# Fitting a minibinder to the strands and loops of chloramphenicol acetyltransferase

A surface made of short strands and glycine-rich loops poses a mixed chemical problem. Its hydrophobic side chains lie beside hydroxyls and exposed backbone groups, so a binder that covers the former must also find partners for the latter or leave them access to water. Our site is of this kind, and it belongs to a chloramphenicol acetyltransferase from Alphaproteobacteria. All structures and effects on binding described here come from computer prediction, not from laboratory measurement.

Target sequence: MRKLLGLKKRKDRLPNSVSVGRHTYGINKNMIAGASDDTPVVVGDFCSIGPDVSFLVKVDHPTNLVSTYPFKTKIFEPGKENLDAVTKGGIIIGNDVWIGARALILSGVTIGDGAIVGAGAVVSKDVPAYAIVVGNPSKVIKYRFSEEQIKELLDIKWWSWSDEKIRVQEDLFYGPVEKFLKHHRV

Starting minibinder, 67 residues: MSIDEKIDEITRRIKEKYKADDVTVLTSKDGDETTATFYFKDKDGKIRGVKVIVNDLTEDDIEELVD

Computed backbone of the complex, before any changes:
Amino acid sequence: MRKLLGLKKRKDRLPNSVSVGRHTYGINKNMIAGASDDTPVVVGDFCSIGPDVSFLVKVDHPTNLVSTYPFKTKIFEPGKENLDAVTKGGIIIGNDVWIGARALILSGVTIGDGAIVGAGAVVSKDVPAYAIVVGNPSKVIKYRFSEEQIKELLDIKWWSWSDEKIRVQEDLFYGPVEKFLKHHRV
Amino acid sequence: MSIDEKIDEITRRIKEKYKADDVTVLTSKDGDETTATFYFKDKDGKIRGVKVIVNDLTEDDIEELVD
Repeated sequence: MRKLLGLKKRKDRLPNSVSVGRHTYGINKNMIAGASDDTPVVVGDFCSIGPDVSFLVKVDHPTNLVSTYPFKTKIFEPGKENLDAVTKGGIIIGNDVWIGARALILSGVTIGDGAIVGAGAVVSKDVPAYAIVVGNPSKVIKYRFSEEQIKELLDIKWWSWSDEKIRVQEDLFYGPVEKFLKHHRV
Repeated sequence: MSIDEKIDEITRRIKEKYKADDVTVLTSKDGDETTATFYFKDKDGKIRGVKVIVNDLTEDDIEELVD
């Protein structure tokens, strides 16, 4: 039985299997394979998703059986979905993430706030906040900022600011990070 | 507590209870109502979502909300 959470006054629904934050652009349903209620795809605010990016959620084949062919789905019990598909779970993309063109994001991955995924990268492991990853398999080649600066940015959480607050910050957003941090550190 | 302060407190409690490294929060507004959905990986790696209308939550409601 629910307590006084306000949920009784609105339609009781979660988004479908894909949730996308405000001001995020470039993502569409054709980029997502195998998302479901059990294996959702979540993308935070202010992300830039390049063309032809793919989120491969519940589409793996088991590797420890005699065959990788989906016999249950195609032959033994046709008409039941996802009887054979394997996954490491859903995908979470944080805020202020840039995913380059043609990157592949694999099941179970979390990509931290402020991270960059290079074009064509295959991301099979979690990406730390503000890391830049490239290649297949993807590897961290750099962090955008120092460890201390990253901690401050994560505390500030500018992606949670109102549009109005953001609009008056142009000089700080386009200036050096040190000035932004000096002005906004928590 | 403001809406932002409630979201921050819920986030903190989720991180503590579920040992979650990160929480991704999506908000939506319908009129004056703000709904927040908190997405995170629990200790078993499963993605969990907690969805609430934030406006009328009290500190006691928030304490009880996280389990």

The binder meets the target with its β-sheet. On the first strand, Thr24 lies against target Ile92 and Leu26 against target Gly44. On the second, Tyr39 reaches target Ser19 and Val42, while Lys41 makes polar contacts with target Gly108, Thr110 and Asp126. On the third, Ile47 covers target Pro40, Gly90, Ile91 and Ile92.

Each round makes one or more replacements in the reference, meaning the best binder so far, and is judged against it.

## The second helix and the loop before the first strand

Round 1. With Glu64Arg introduced, the predicted affinity for the target falls sharply. Glu64, in the binder's second helix, has no lasting contact with the target, yet the variant cannot be placed reliably. A charge reversal might disturb the binder itself, but the contacts offer no explanation.

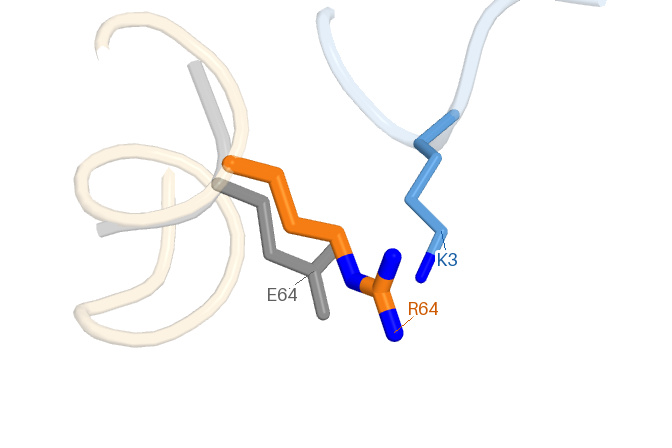
Glu64Arg near target Lys3, with the variant laid onto the earlier pose; in the close-ups, the old side chain is gray, the new one orange and target residues blue. Only one of the repeated predictions is pictured each time, with dashes for its possible hydrogen bonds; the discussion ignores those that don't recur across predictions.

Round 2. The outcome of Asp22Val together with Thr35Ser is a more stable modelled complex. Asp22, in a binder loop, has no steady partner, whereas Val22 rests against target Thr110, whose methyl group suits a small hydrophobic neighbour. Position 35, on the second strand, makes no steady contact in either form. The binder shifts, and its Thr24 now touches target Val42 and hydrogen-bonds to the backbone of target Ile93. The valine contact is a plausible contributor, but the two replacements are not tested apart. Both enter the reference.

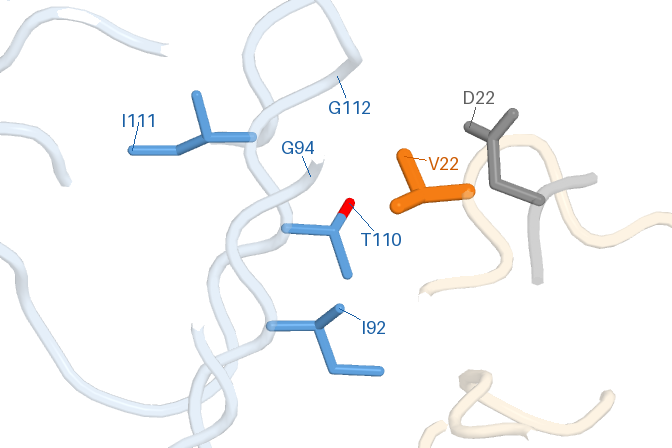
Asp22Val with target Ile92, Gly94, Thr110, Ile111 and Gly112.

## The second strand

Round 3. Tyr39Met points to a large loss of predicted affinity. Tyr39 does two jobs, hydrogen-bonding to target Ser19 and lying against both that serine and target Val42. Methionine is hydrophobic but flexible, with neither ring nor hydroxyl, and the variant finds no dependable position on the target. Either missing feature could be responsible.

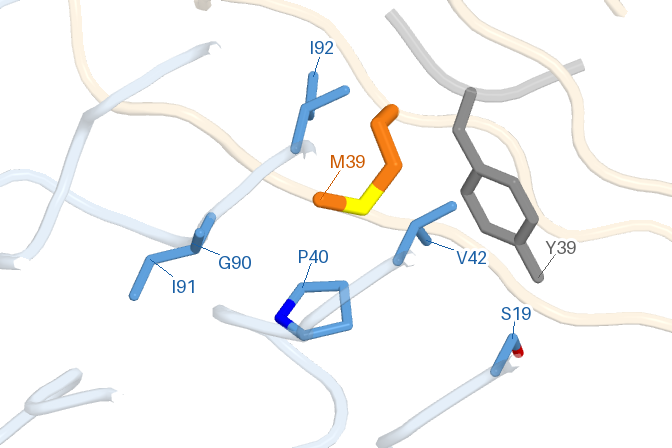
Tyr39Met with target Ser19, Pro40, Val42 and Gly90 to Ile92.

Round 4. The Lys41Glu form is predicted to grip the target less tightly. In the reference, Lys41 donates a hydrogen bond to the backbone of target Gly108 and forms a salt bridge with target Asp126. Glutamate instead bonds to target Thr110 and brings a negative charge close to Asp126. That repulsion and the lost bonds probably outweigh a new salt bridge between binder Lys46 and target Asp38. The reference keeps its lysine.

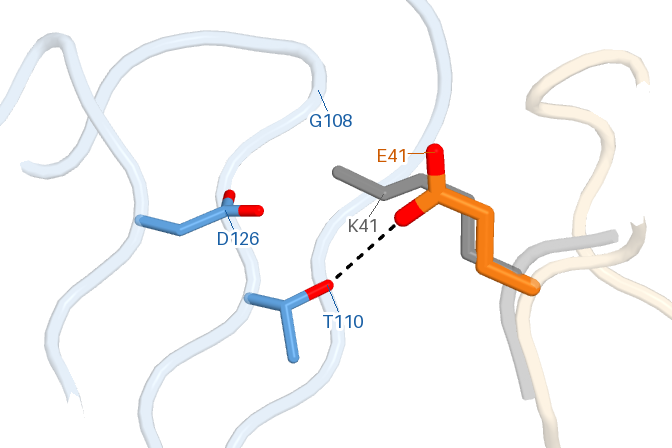
Lys41Glu with target Gly108, Thr110 and Asp126.

## The first strand and its loop

Round 5. Should the binder carry Leu26Tyr, its affinity is expected to fall. Leu26 fits against target Ser19, Val20 and Gly44. With tyrosine, the binder docks differently, and the new residue hydrogen-bonds to the backbone of target Asp38 and lies against target Thr39, Thr87, Lys88 and Gly89. The ring may be too large for the space leucine occupies. Notice that an attractive set of new contacts can belong to a poorer design.

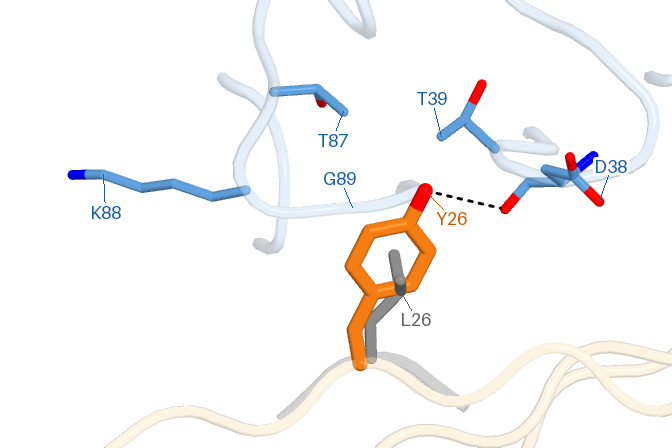
Leu26Tyr with target Asp38, Thr39 and Thr87 to Gly89, the old binder laid onto the new pose.

Round 6. With Val22Lys in place, computed affinity drops steeply. Valine's contact with target Thr110 gives way to a complex with no trustworthy arrangement. A long, charged side chain is costly to remove from water, which may make it a poor substitute at this close contact.

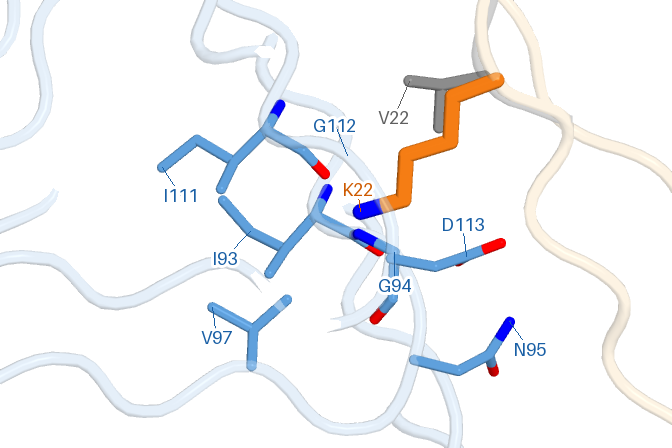
Val22Lys laid onto the earlier pose, near target Ile93 to Asn95, Val97 and Ile111 to Asp113.

Round 7. Thr24Asp strongly destabilizes the predicted complex. Thr24 touches target Val42 while bonding to the backbone of target Ile93, and the aspartate variant cannot be docked with any certainty. Aspartate lacks threonine's methyl group and, when ionized, cannot donate a side-chain hydrogen bond, so it probably serves neither role. The reference is still the design from round 2.

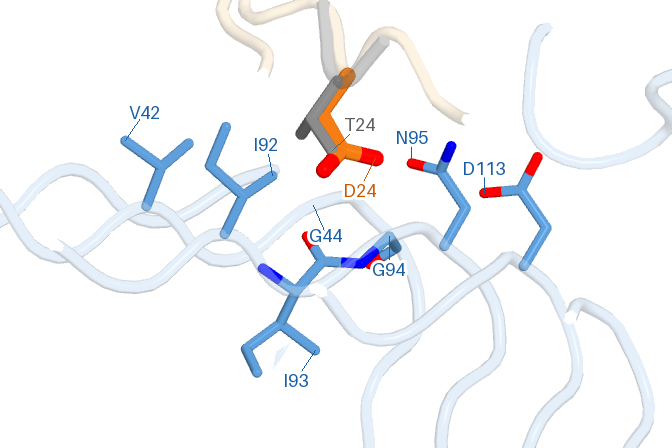
Thr24Asp laid onto the earlier pose, near target Val42, Gly44, Ile92 to Asn95 and Asp113.

## Across the sheet

Round 8. Ile47Val signals a gain in predicted affinity. Valine, one carbon smaller, keeps the third strand in contact with target Pro40, Gly90 and Ile92 but gives up Ile91, and the binder moves on the surface. The shorter side chain may let the sheet settle more comfortably, although the contacts alone do not show why it helps. Val47 is carried forward.

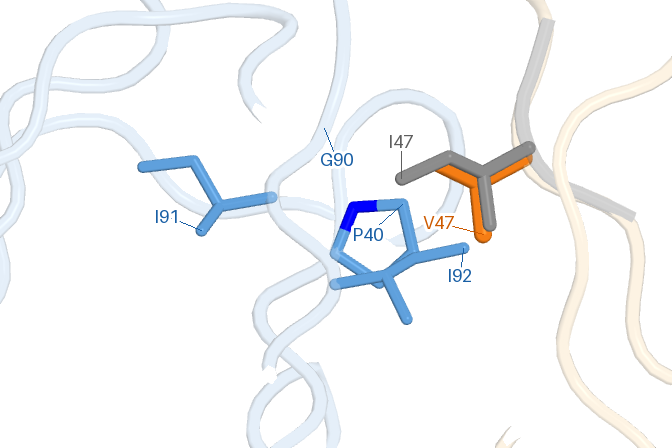
Ile47Val with target Pro40, Gly90, Ile91 and Ile92.

Round 9. The Tyr39Val form holds the target far less tightly in the prediction. Valine still meets target Val42 and adds target Pro40, but it loses both the hydrogen bond and the packing with target Ser19, and the binder takes up a different orientation. As with methionine, hydrophobic character alone seems insufficient here.

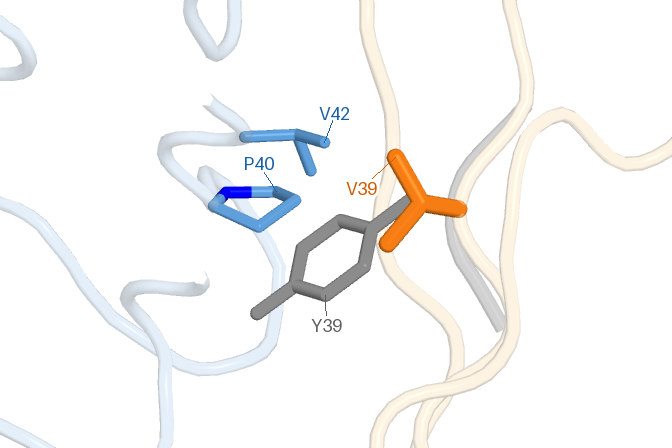
Tyr39Val with target Pro40 and Val42, the old binder laid onto the new pose.

Round 10. If the binder carries Thr24Ser, its modelled affinity falls a long way. Serine retains a hydroxyl, yet the hydrogen bond to target Ile93 is gone, and the residue only grazes target Val42 to Gly44, Ile92 and Ile93. The binder slides, bringing its Leu26 against target Gly21. Threonine's methyl group probably both fills space beside target Val42 and helps hold the residue in a bonding orientation.

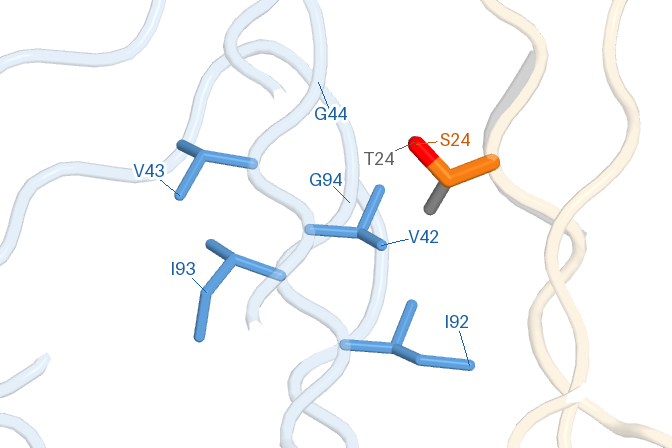
Thr24Ser with target Val42 to Gly44 and Ile92 to Gly94.

Round 11. With Phe40Trp introduced, predicted affinity declines. Either ring at this second-strand position only brushes target Ile92. The binder shifts so that its Thr37 and Tyr39 meet target Pro15, but these added contacts do not account for the loss. Because neighbouring side chains on a strand point in opposite directions, the larger ring may act through the binder's own core.

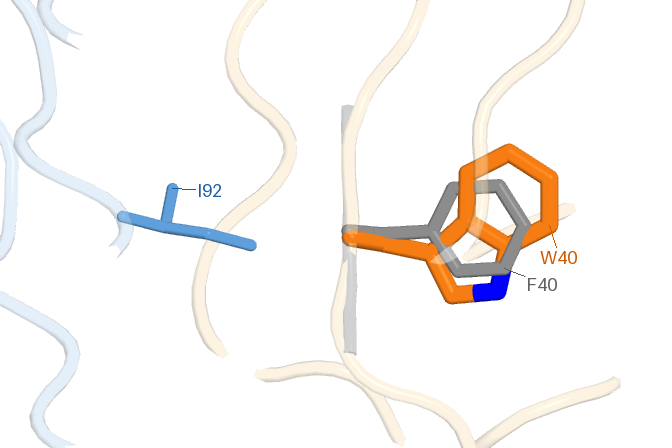
Phe40Trp with target Ile92, the old binder laid onto the new pose.

## Positions 22, 24 and 26

Round 12. Thr24Asp, now tried in the reference containing Val47, again leaves the computed complex much less stable. This time there is a structure to inspect. Asp24 keeps neither of threonine's contacts, with target Val42 and Ile93, and finds no steady substitute. As the binder shifts, its Val22 leaves target Thr110 and its Tyr39 leaves target Ser19. Binder Leu26 gains target Gly21 and Val42, and binder Thr37 bonds to target Ser19, without making up the difference. One replacement can thus undo contacts well beyond its own position.

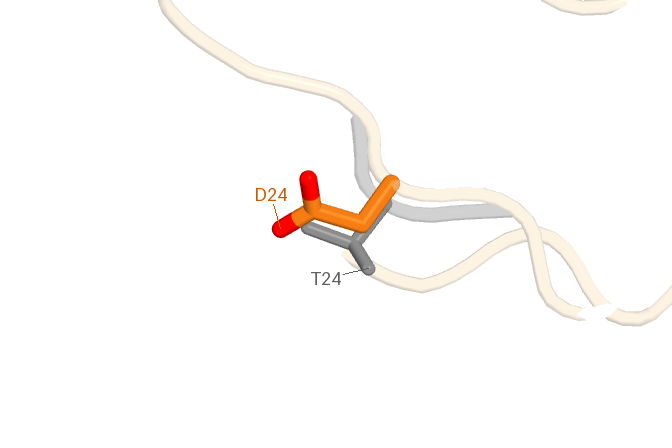
Thr24Asp, with the old binder laid onto the new pose and no target residue near enough to draw.

Round 13. The pair Thr24Ile and Leu26Pro indicates a loss of predicted affinity. Both positions abandon their former partners as the binder docks another way: the backbone of Ile24 bonds to target Asn95, and Pro26 lies against target Trp159 and Ser160. Isoleucine removes a hydroxyl, and proline tends to disrupt strands. Either could matter, and this round cannot separate them.

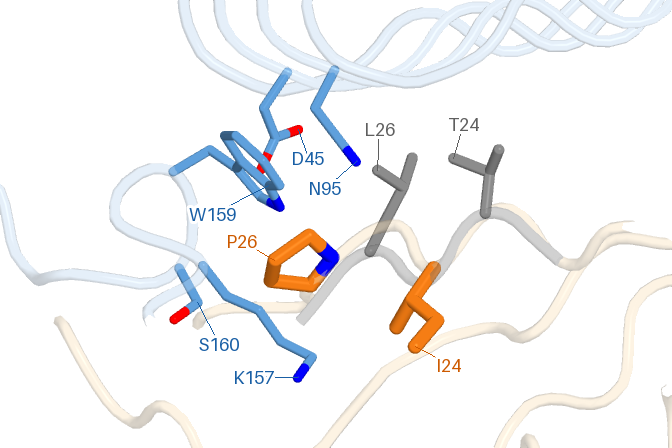
Thr24Ile and Leu26Pro with target Asp45, Asn95, Lys157, Trp159 and Ser160, the old binder laid onto the new pose.

Round 14. The Leu26Ala form is expected to have a much weaker grip. Where leucine spans target Ser19, Val20 and Gly44, alanine scarcely reaches Ser19. The binder moves, and its Tyr39 loses the hydrogen bond to that serine. Taken with the tyrosine of round 5, this suggests that position 26 needs a hydrophobic side chain of intermediate size.

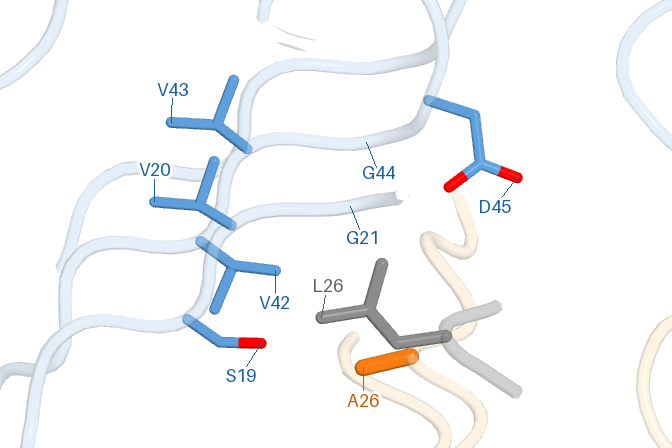
Leu26Ala with target Ser19 to Gly21 and Val42 to Asp45.

Round 15. Should the present reference carry Val22Lys, its affinity is predicted to fall heavily. As in round 6, removing the valine that meets target Thr110 leaves no credible bound arrangement. Lysine appears unsuitable whether binder position 47 holds isoleucine or valine, and the design from round 8 remains the reference.

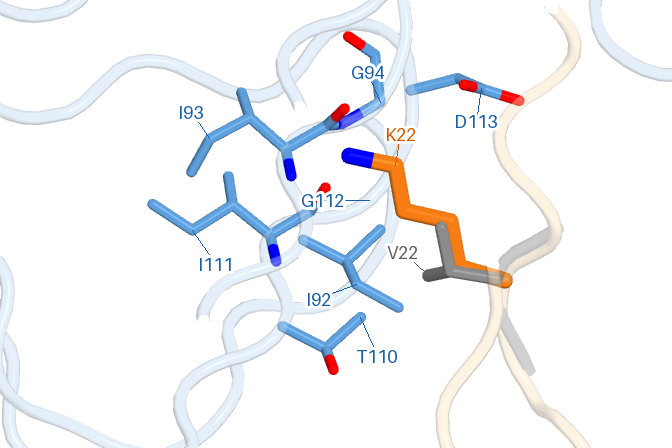
Val22Lys laid onto the earlier pose, near target Ile92 to Gly94 and Thr110 to Asp113.

## The second and third strands

Round 16. With Val47Leu introduced, modelled affinity drops markedly. Leucine touches the same target residues as valine, namely Pro40, Gly90 and Ile92, so the contacts do not explain the result. Shape is one possibility. Valine and isoleucine branch next to the backbone and favor strands, whereas leucine carries its bulk farther out.

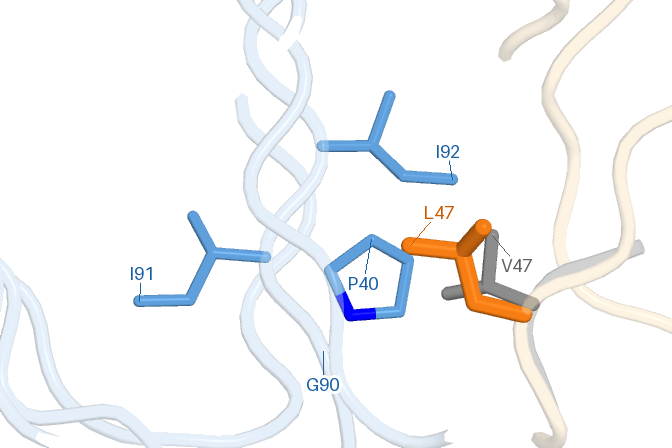
Val47Leu with target Pro40, Gly90, Ile91 and Ile92.

Round 17. The outcome of Lys41Arg is a more stable predicted complex. Lysine here bonds to the backbone of target Gly108 and to target Thr110, and pairs with target Asp126. In a shifted pose, arginine keeps both hydrogen-bond partners, adds the backbones of target Gly90 and Val109, and lies against Gly108. Its flat guanidinium group can donate in several directions, which probably suits the exposed carbonyls of these loops. The salt bridge disappears, so that pairing seems dispensable when other bonds replace it. Arg41 joins the reference.

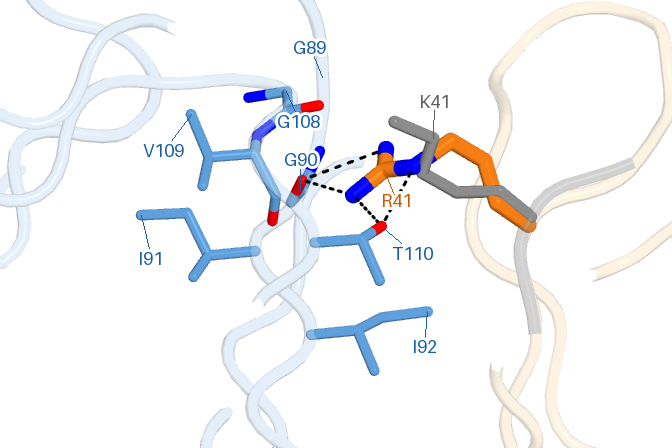
Lys41Arg with target Gly89 to Ile92 and Gly108 to Thr110.

Round 18. Tyr39Phe points to a severe loss of computed affinity. Phenylalanine preserves the ring that lies by target Ser19 and Val42 but lacks the hydroxyl, and the binder can no longer be positioned reliably. Methionine and valine lack that group too, so the hydrogen bond to target Ser19 is a likely common factor in all three results.

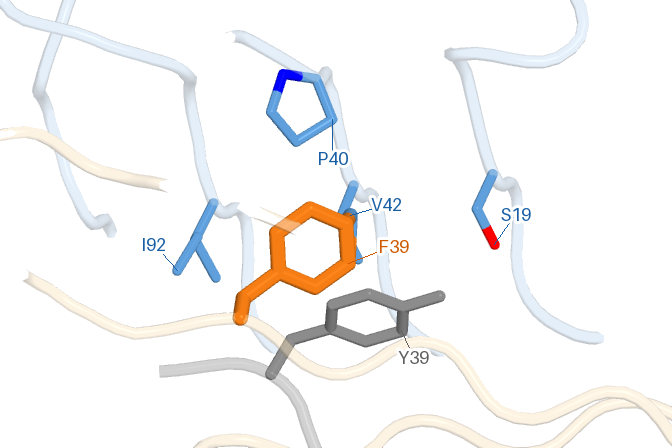
Tyr39Phe with target Ser19, Pro40, Val42 and Ile92.

## The whole interface

The best design overall is the reference from round 17, which carries Asp22Val, Thr35Ser, Lys41Arg and Ile47Val. It is predicted to bind far better than the starting design, and its interface is modelled with confidence.

Final sequence: MSIDEKIDEITRRIKEKYKADVVTVLTSKDGDETSATFYFRDKDGKVRGVKVIVNDLTEDDIEELVD

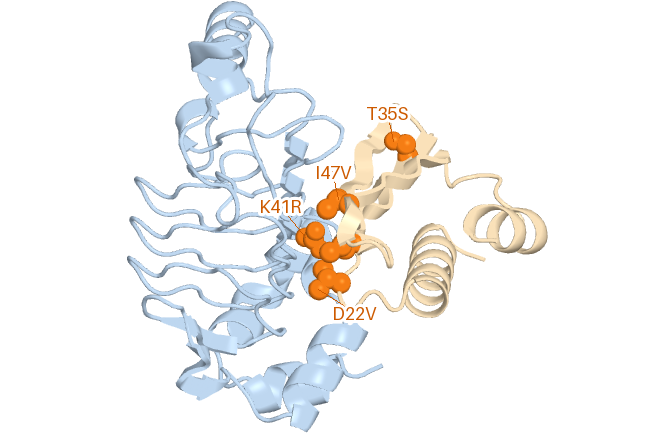
The final complex, with the target pale blue, the binder pale orange and the side chains that differ from the start as orange spheres.

The predictions favor a sheet that presents closely sized hydrophobic side chains. At binder position 47, valine suits target Pro40, Gly90 and Ile92 better than isoleucine and much better than leucine. At position 26, leucine covers target Ser19, Val20 and Gly44. At position 22, valine beside target Thr110 is strongly preferred to lysine, although its advantage over aspartate is seen only together with Thr35Ser.

They also favor three binder residues that combine packing with hydrogen bonding. Thr24 joins target Val42 and the backbone of Ile93, Tyr39 joins target Val42 and Ser19, and Arg41 engages target Thr110 and the loop backbone at Gly90, Gly108 and Val109.

The changes to avoid, according to the models, are a negative charge at binder position 24 or 41, lysine at 22, a much smaller or larger side chain at 26, and removal of either the methyl of Thr24 or the hydroxyl of Tyr39. Tryptophan at 40 and arginine at 64 are also disfavored, even though those positions have little or no contact with the target. At this site, the predicted fit can turn on a single methyl or hydroxyl group.